Redesigning a minibinder against a glutaredoxin domain-containing protein

The target is a glutaredoxin domain-containing protein from Microbacteriaceae.

Target sequence: MSASTTPAELPGTVLVYGRVDCTDTQRTRALLERLAVPAEFLDVESDAALAREAARLGGGPRVPVVRFPDGTVEVEPSDELVLDRLGLER

Starting binder: NLSSGGGGSGLSLDDKKETARLYIRFINRTIRTARSKEELRSKLPFNANRYELIRSRLEAVPDDPEVRRLIRELDRAMRRFMRALSQ

Backbone model:
């Protein structure tokens, strides 16, 4: 078991698996950034292992795949769903 | 030099202030509505990380009285959260 930090071992952090050129990935990242949500971007084009993990978590090739701090996963979530999962709705 | 995730470059001053105000309301509500200490403890990693990020963004703003007030309010809210965990 490695003691080095990996994205899956960052409690209290939202993981966003996606592509830099994906509009939906960009929208979700911008939302998280604006709201100061602790998040890590995992570029599935930079590392085949990240692509495999995203596909495993999301059940297919679609991105973004978002893993929330409680372990739940959403594929291509709307902004409203992201806020709901984080408890950040009005 | 150092590789790290997250930042705030590109965000307006108004966005940073609004996010801080929303966070202060959010964490105060979390403290008031938590049903148990265990519930609060489960929320610590996310809330502590978010506090640090918001605080860091505000600290980078030069000479703004409202920003300084928001930092004080933010710190008070986090102290209340930590105190609730230690009860």
């Amino acid at each position: 078991m490695s003691a080095s930090t990996t994205p899956a071992e960052l409690p209290g952090t939202v993981l966003v698996y996606g592509r830099v050129d994906c509009t939906d990935t960009q929208r979700t990242r911008a939302l998280l950034e604006r709201l100061a949500v602790p998040a890590e971007f995992l570029d599935v084009e930079s590392d085949a292992a990240l692509a495999r993990e995203a596909a495993r978590l999301g059940g297919g090739p679609r991105v973004p795949v978002v893993r929330f701090p409680d372990g739940t996963v959403e594929v291509e979530p709307s902004d409203e769903l992201v806020l709901d999962r984080l408890g950040l709705e009005r | 030099n150092l590789s790290s995730g997250g930042g705030g470059s590109g965000l307006s001053l108004d966005d940073k202030k609004e996010t801080a105000r929303l966070y202060i309301r959010f964490i105060n509500r979390t403290i008031r509505t938590a049903r148990s200490k265990e519930e609060l403890r489960s929320k610590l990693p996310f809330n502590a990380n978010r506090y640090e990020l918001i605080r860091s963004r505000l600290e980078a703003v030069p000479d703004d009285p409202e920003v300084r007030r928001l930092i004080r309010e933010l710190d008070r809210a986090m102290r209340r959260f930590m105190r609730a965990l230690s009860q």

All structures and changes in binding described here are predicted by computation, not measured.

The S4I+R50H variant is predicted to engage the target far less strongly than the starting design, our first baseline. The binder's Arg50, in helix 2, hydrogen-bonds to the backbone of target Leu35 and lies against Ala36, Pro38 and Leu88. The shorter histidine bonds to Ala36 instead and misses Leu88. The binder shifts, and its Phe46 loses target Gly12, Val37 and Pro38, which may account for the cost. Binder position 4 makes no lasting contact either way.

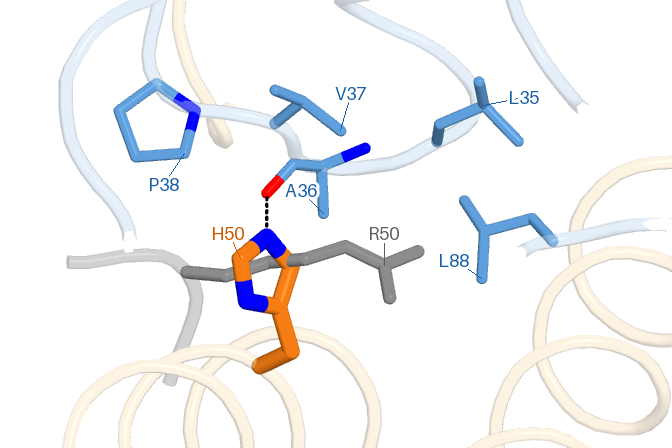
R50H near target Leu35, Ala36, Pro38 and Leu88, with the old side chain gray, the new one orange and the target's residues blue. Here and below, any dashes link polar atoms that lie close in one sampled model; some don't hold up in repeat predictions, and the text doesn't count them.

If the binder undergoes L53M+R57N, its complex is expected to form much less readily. Both positions are in helix 2. Met53 keeps the leucine's contacts with target Ala36 and Pro38 and adds Val37. Asn57, however, only grazes Ala36 and drops the arginine's hydrogen bond to the target's Glu33 backbone. Lost reach is a plausible cause, although the mutations are not tested separately.

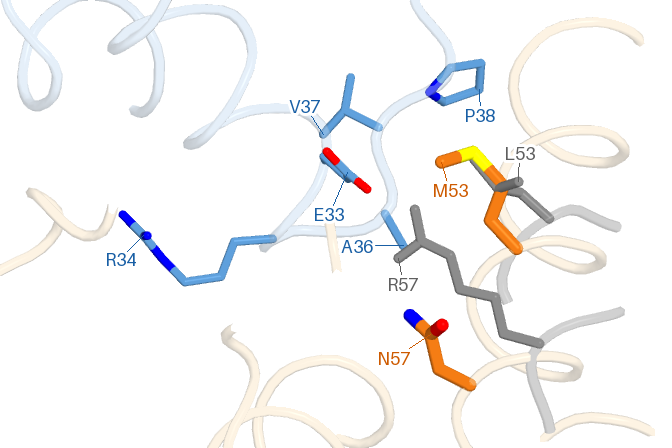
L53M and R57N beside target Glu33, Ala36, Val37 and Pro38.

Relative to the baseline, S4I+P45A+R57Y is predicted to bind far worse. It removes the binder's Pro45, which rests against target Pro11, and again replaces Arg57. The variant cannot be placed reliably on the target, so there are no new contacts to interpret.

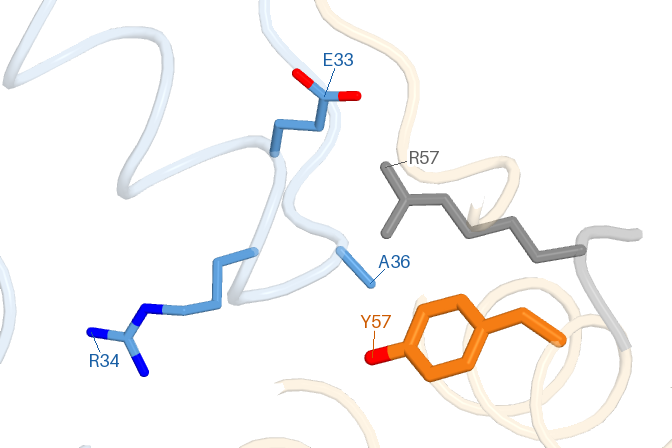
R57Y near target Glu33, Arg34 and Ala36.

The R57Y+D63E variant is predicted to engage the target much more weakly, and its placement is also uncertain. The binder's Asp63 sits in a loop with no stable target contact, so suspicion falls on position 57. Tyrosine lacks the flexible, positively charged side chain that suits the acidic Glu33 of the target.

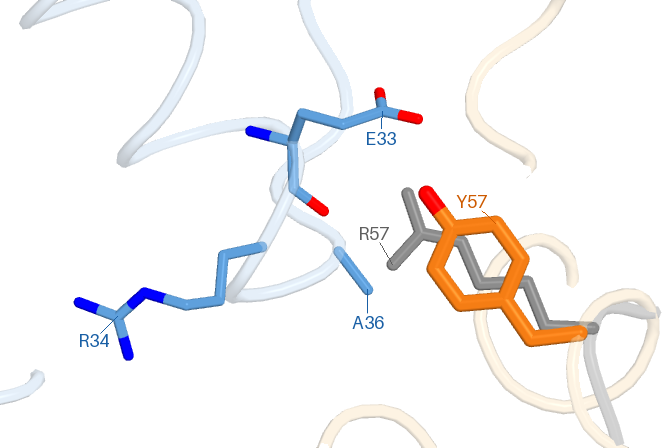
R57Y near target Glu33, Arg34 and Ala36, with the variant laid onto the earlier design's pose.

With D15E+R50H+M82L, the complex is expected to form far less readily. The longer Glu15, in binder helix 1, gains a salt bridge to target Arg34, while position 82 in helix 3 stays off the interface. But His50 again bonds to target Ala36 instead of Leu35, and the binder shifts. Its Thr19 loses a hydrogen bond to the Arg34 backbone, and its Phe46 leaves Gly12 and Val37. A new salt bridge apparently cannot make up for these losses.

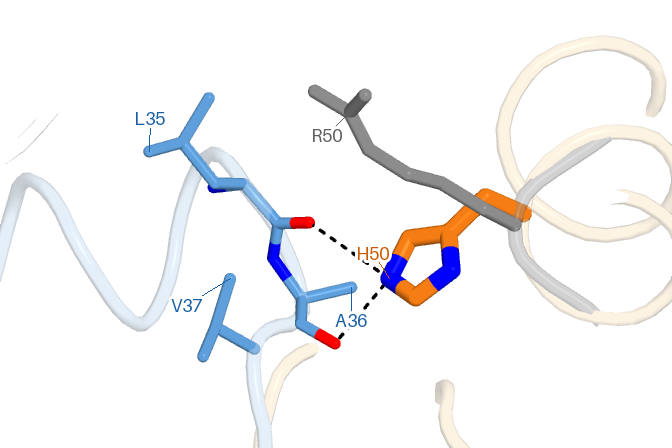
R50H near target Leu35, Ala36 and Val37, with the old binder laid onto the new pose.

Compared with the baseline, S4I+L11V+Y23F is predicted to bind better, and it becomes the new baseline. In the binder's N-terminal loop, Ile4 now touches target Glu40, and Val11 rests against Glu33 where leucine met Arg34. The binder's Asp15 settles against Arg34, although its Phe26 loses Leu88. Position 23 in helix 1 has no stable contact before or after. These modest rearrangements do not single out a cause.

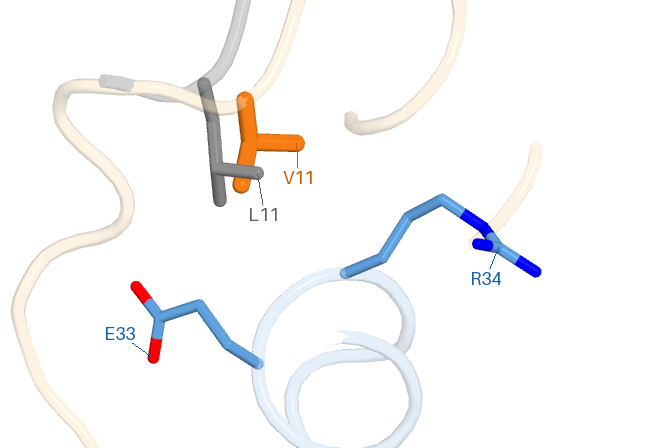
L11V beside target Glu33 and Arg34.

The F26K+L53I variant is predicted to engage the target more strongly and is carried forward. Ile53 covers target Ala36 and Pro38, whereas the baseline's leucine reaches only Ala36, so the branched side chain may fit this nonpolar patch better. In helix 1, Lys26 keeps the phenylalanine's contact with target Gly87, and the binder's Glu18 gains a salt bridge to Arg90. Either mutation could be responsible.

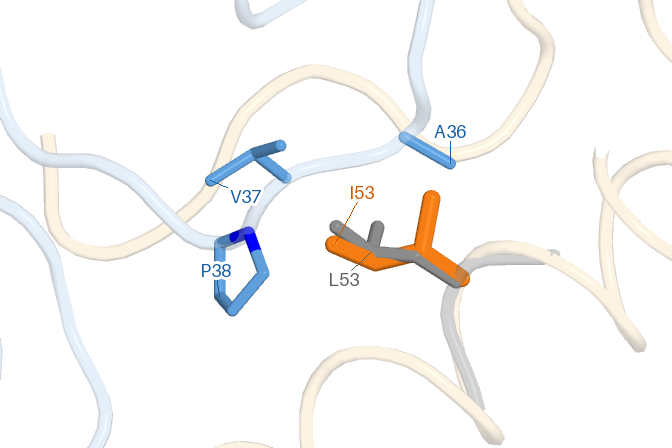
L53I against target Ala36, Val37 and Pro38.

If the binder undergoes F46I+R57Q, the complex is expected to form much less readily. The ring of Phe46, in helix 2, spans target Gly12, Val37, Pro38, Pro69 and Leu86, while the smaller isoleucine retains only Gly12 and Pro38. Gln57 gives up both the backbone hydrogen bond and the salt bridge that arginine makes with target Glu33. Nonpolar packing and charge pairing suffer together, and both may contribute.

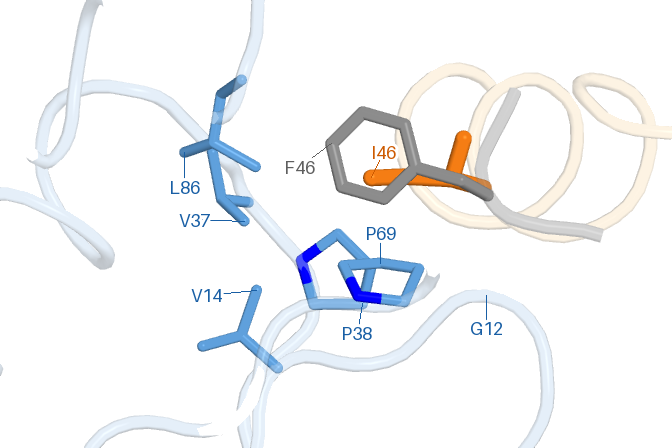
F46I among target Gly12, Val14, Val37, Pro38, Pro69 and Leu86.

Relative to the baseline, N1E+L2A is predicted to bind about the same and is not kept. At the binder's tip, position 1 loses a glancing contact with target Glu40, and position 2 trades Leu10 for a faint touch on Arg29. The salt bridge from binder Glu18 to target Arg90 also disappears, suggesting that neither it nor the tip is essential.

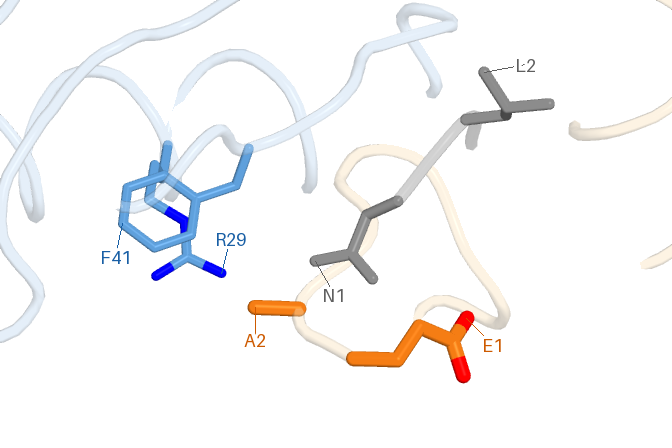
N1E and L2A near target Arg29 and Phe41, with the old binder laid onto the new pose.

The L2N+T19A+R50H variant is predicted to engage the target more strongly and becomes the baseline. Asn2 lets go of target Leu10. In helix 1, Ala19 sits against target Leu35, which threonine only brushes, while the binder's Leu22 gains Leu35 and Leu88 and its Arg25 gains Arg90. This time His50 preserves the arginine's bond to the Leu35 backbone and its contacts with Ala36, Pro38 and Leu88, and adds Val37. Perhaps the smaller residue at 19 lets the binder seat closely enough for histidine to reach. That is unproven, but the effect of R50H appears to depend on its surroundings.

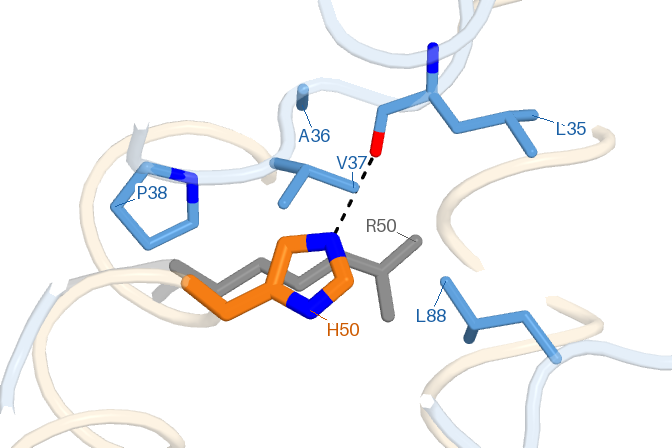
R50H against target Leu35, Ala36, Val37, Pro38 and Leu88.

With N2L+I4A, the complex is expected to form about as readily, so the baseline stands. Binder Leu2 finds target Thr13, binder Ser3 makes a backbone hydrogen bond with Ala39, and position 4 has no lasting contact either way. New contacts from this glycine-rich, presumably mobile tail seem to be worth little.

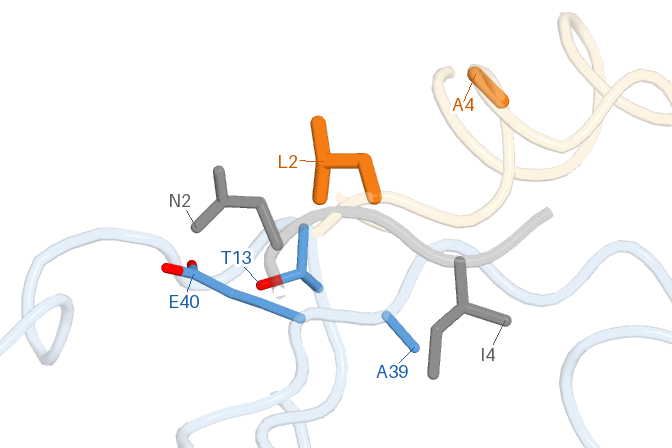
N2L and I4A near target Thr13, Ala39 and Glu40, with the old binder laid onto the new pose.

Against the baseline, G8I+P45L+N49Q is expected to bind much the same and is set aside. Ile8 in the tail just grazes target Glu33. In helix 2, Leu45 makes firmer contact with target Gly12 than proline does, while the binder's Phe46 loses that residue. Gln49 touches Gly12 and Pro38 but lacks the asparagine's hydrogen bond to the Gly12 backbone. The gains and losses may simply cancel.

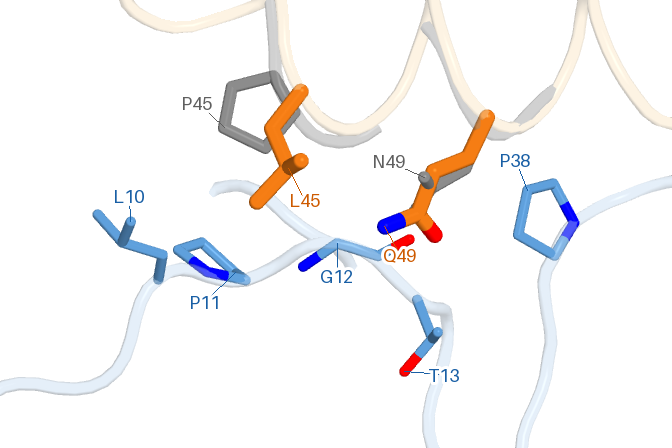
P45L and N49Q beside target Pro11, Gly12 and Pro38.

The R29W+N49T variant is predicted to engage the target about as strongly as the baseline, which stays. Trp29, in helix 1, gives up the arginine's hydrogen bond to target Gly87 and salt bridge to Glu89. Thr49 keeps target Pro38 but loses the bond to Gly12. Those polar contacts may be dispensable, or a new salt bridge from binder Asp15 to target Arg34 may offset them.

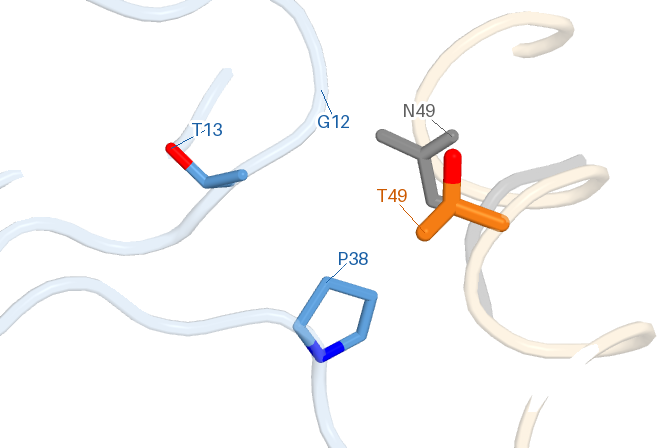
N49T beside target Gly12, Thr13 and Pro38.

If the binder undergoes D15Q+K26I+I53W, its complex is expected to form less readily. Gln15 still touches target Arg34 but carries no charge, and Ile26 keeps Leu88 but loses Gly87. The bulky Trp53 adds target Val37 to Ala36 and Pro38. Meanwhile helix 1 loosens, as binder Leu22, Arg25 and Arg29 lose their respective contacts with Leu35, Arg90 and the Gly87 backbone. That may explain the decline, though any of these mutations could cause it.

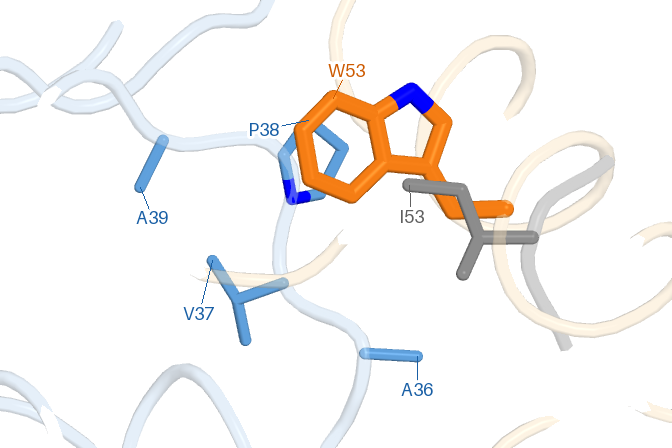
I53W over target Ala36, Val37, Pro38 and Ala39.

Relative to the baseline, N2M+F46Y is predicted to bind about equally well and is not adopted. Binder position 2 remains free of stable contacts. Tyr46 keeps target Gly12, Val37, Pro38 and Pro69, though it loses Thr13, Val14 and Leu86. An aromatic ring over the middle of this patch seems to be enough.

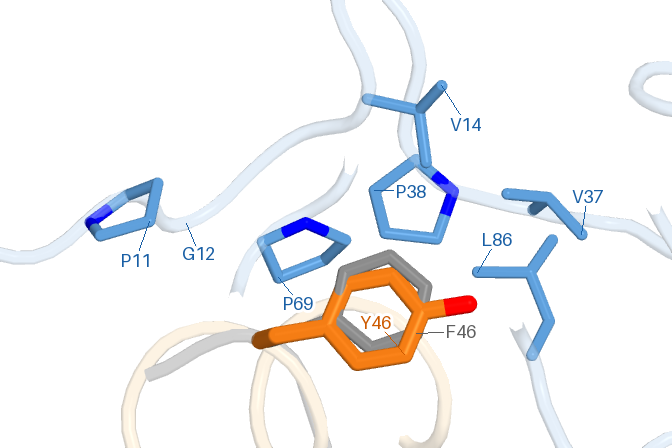
F46Y among target Gly12, Val14, Val37, Pro38, Pro69 and Leu86.

The L22F+F46K+I54L variant is predicted to engage the target less strongly. Binder Phe22 adds target Glu89 and Arg90 to Leu35 and Leu88, and Leu54 firms up a light contact with Ala36. But Lys46 retains only Gly12 and Pro69 from the ring's patch, and the binder's Asn49 and His50 both lose Pro38. A flexible, charged side chain is likely a poor cover for this nonpolar surface.

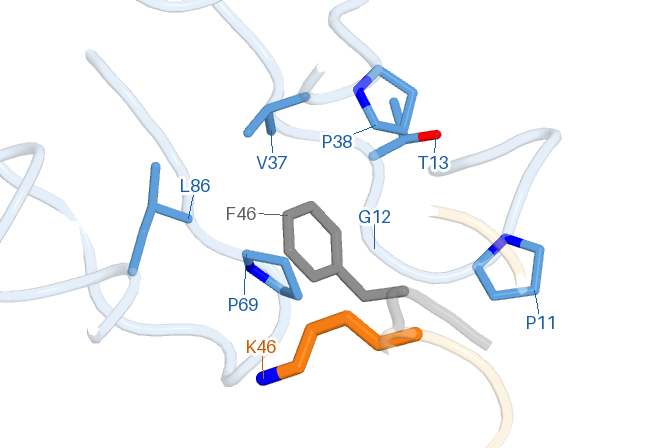
F46K near target Gly12, Val37, Pro38, Pro69 and Leu86.

The best design overall carries L2N+S4I+L11V+T19A+Y23F+F26K+R50H+L53I. It is predicted to bind far better than the starting design, and its interface is modelled with confidence.

Final binder: NNSIGGGGSGVSLDDKKEAARLFIRKINRTIRTARSKEELRSKLPFNANHYEIIRSRLEAVPDDPEVRRLIRELDRAMRRFMRALSQ

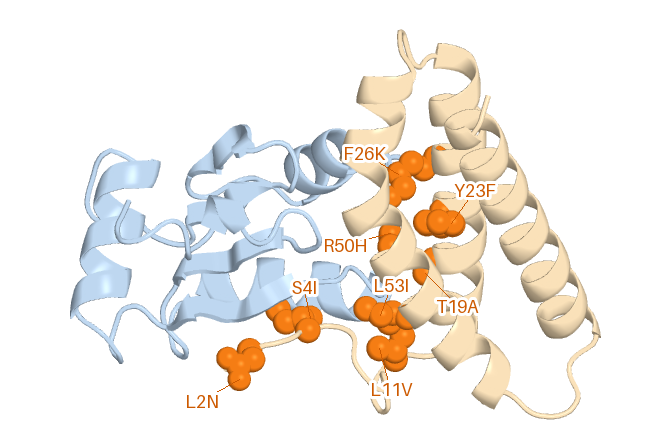
The whole final complex, with the target pale blue, the binder pale orange and the side chains that differ from the start as orange spheres.

The predictions favor a binder whose helix 2 follows the target from Glu33 to Pro38. Binder position 46 does best with an aromatic ring, phenylalanine or tyrosine, over target Gly12, Val37, Pro38 and Pro69. Position 50 appears to need a hydrogen-bond donor that reaches the target's Leu35 backbone, which histidine manages only in some settings. Isoleucine at 53 suits target Ala36 and Pro38. Arginine at 57 pairs with target Glu33, and every variant replacing it is predicted to be far worse, though always alongside other mutations.

In helix 1, the favored arrangement puts a small alanine at 19 and a leucine at 22 against target Leu35, with Lys26 beside Gly87 and Leu88. The binder's extreme N-terminus and positions 29 and 49 look more tolerant. The predictions argue against removing Arg57, putting isoleucine or lysine at 46, or accepting extra contacts at the price of drawing either helix away from the target.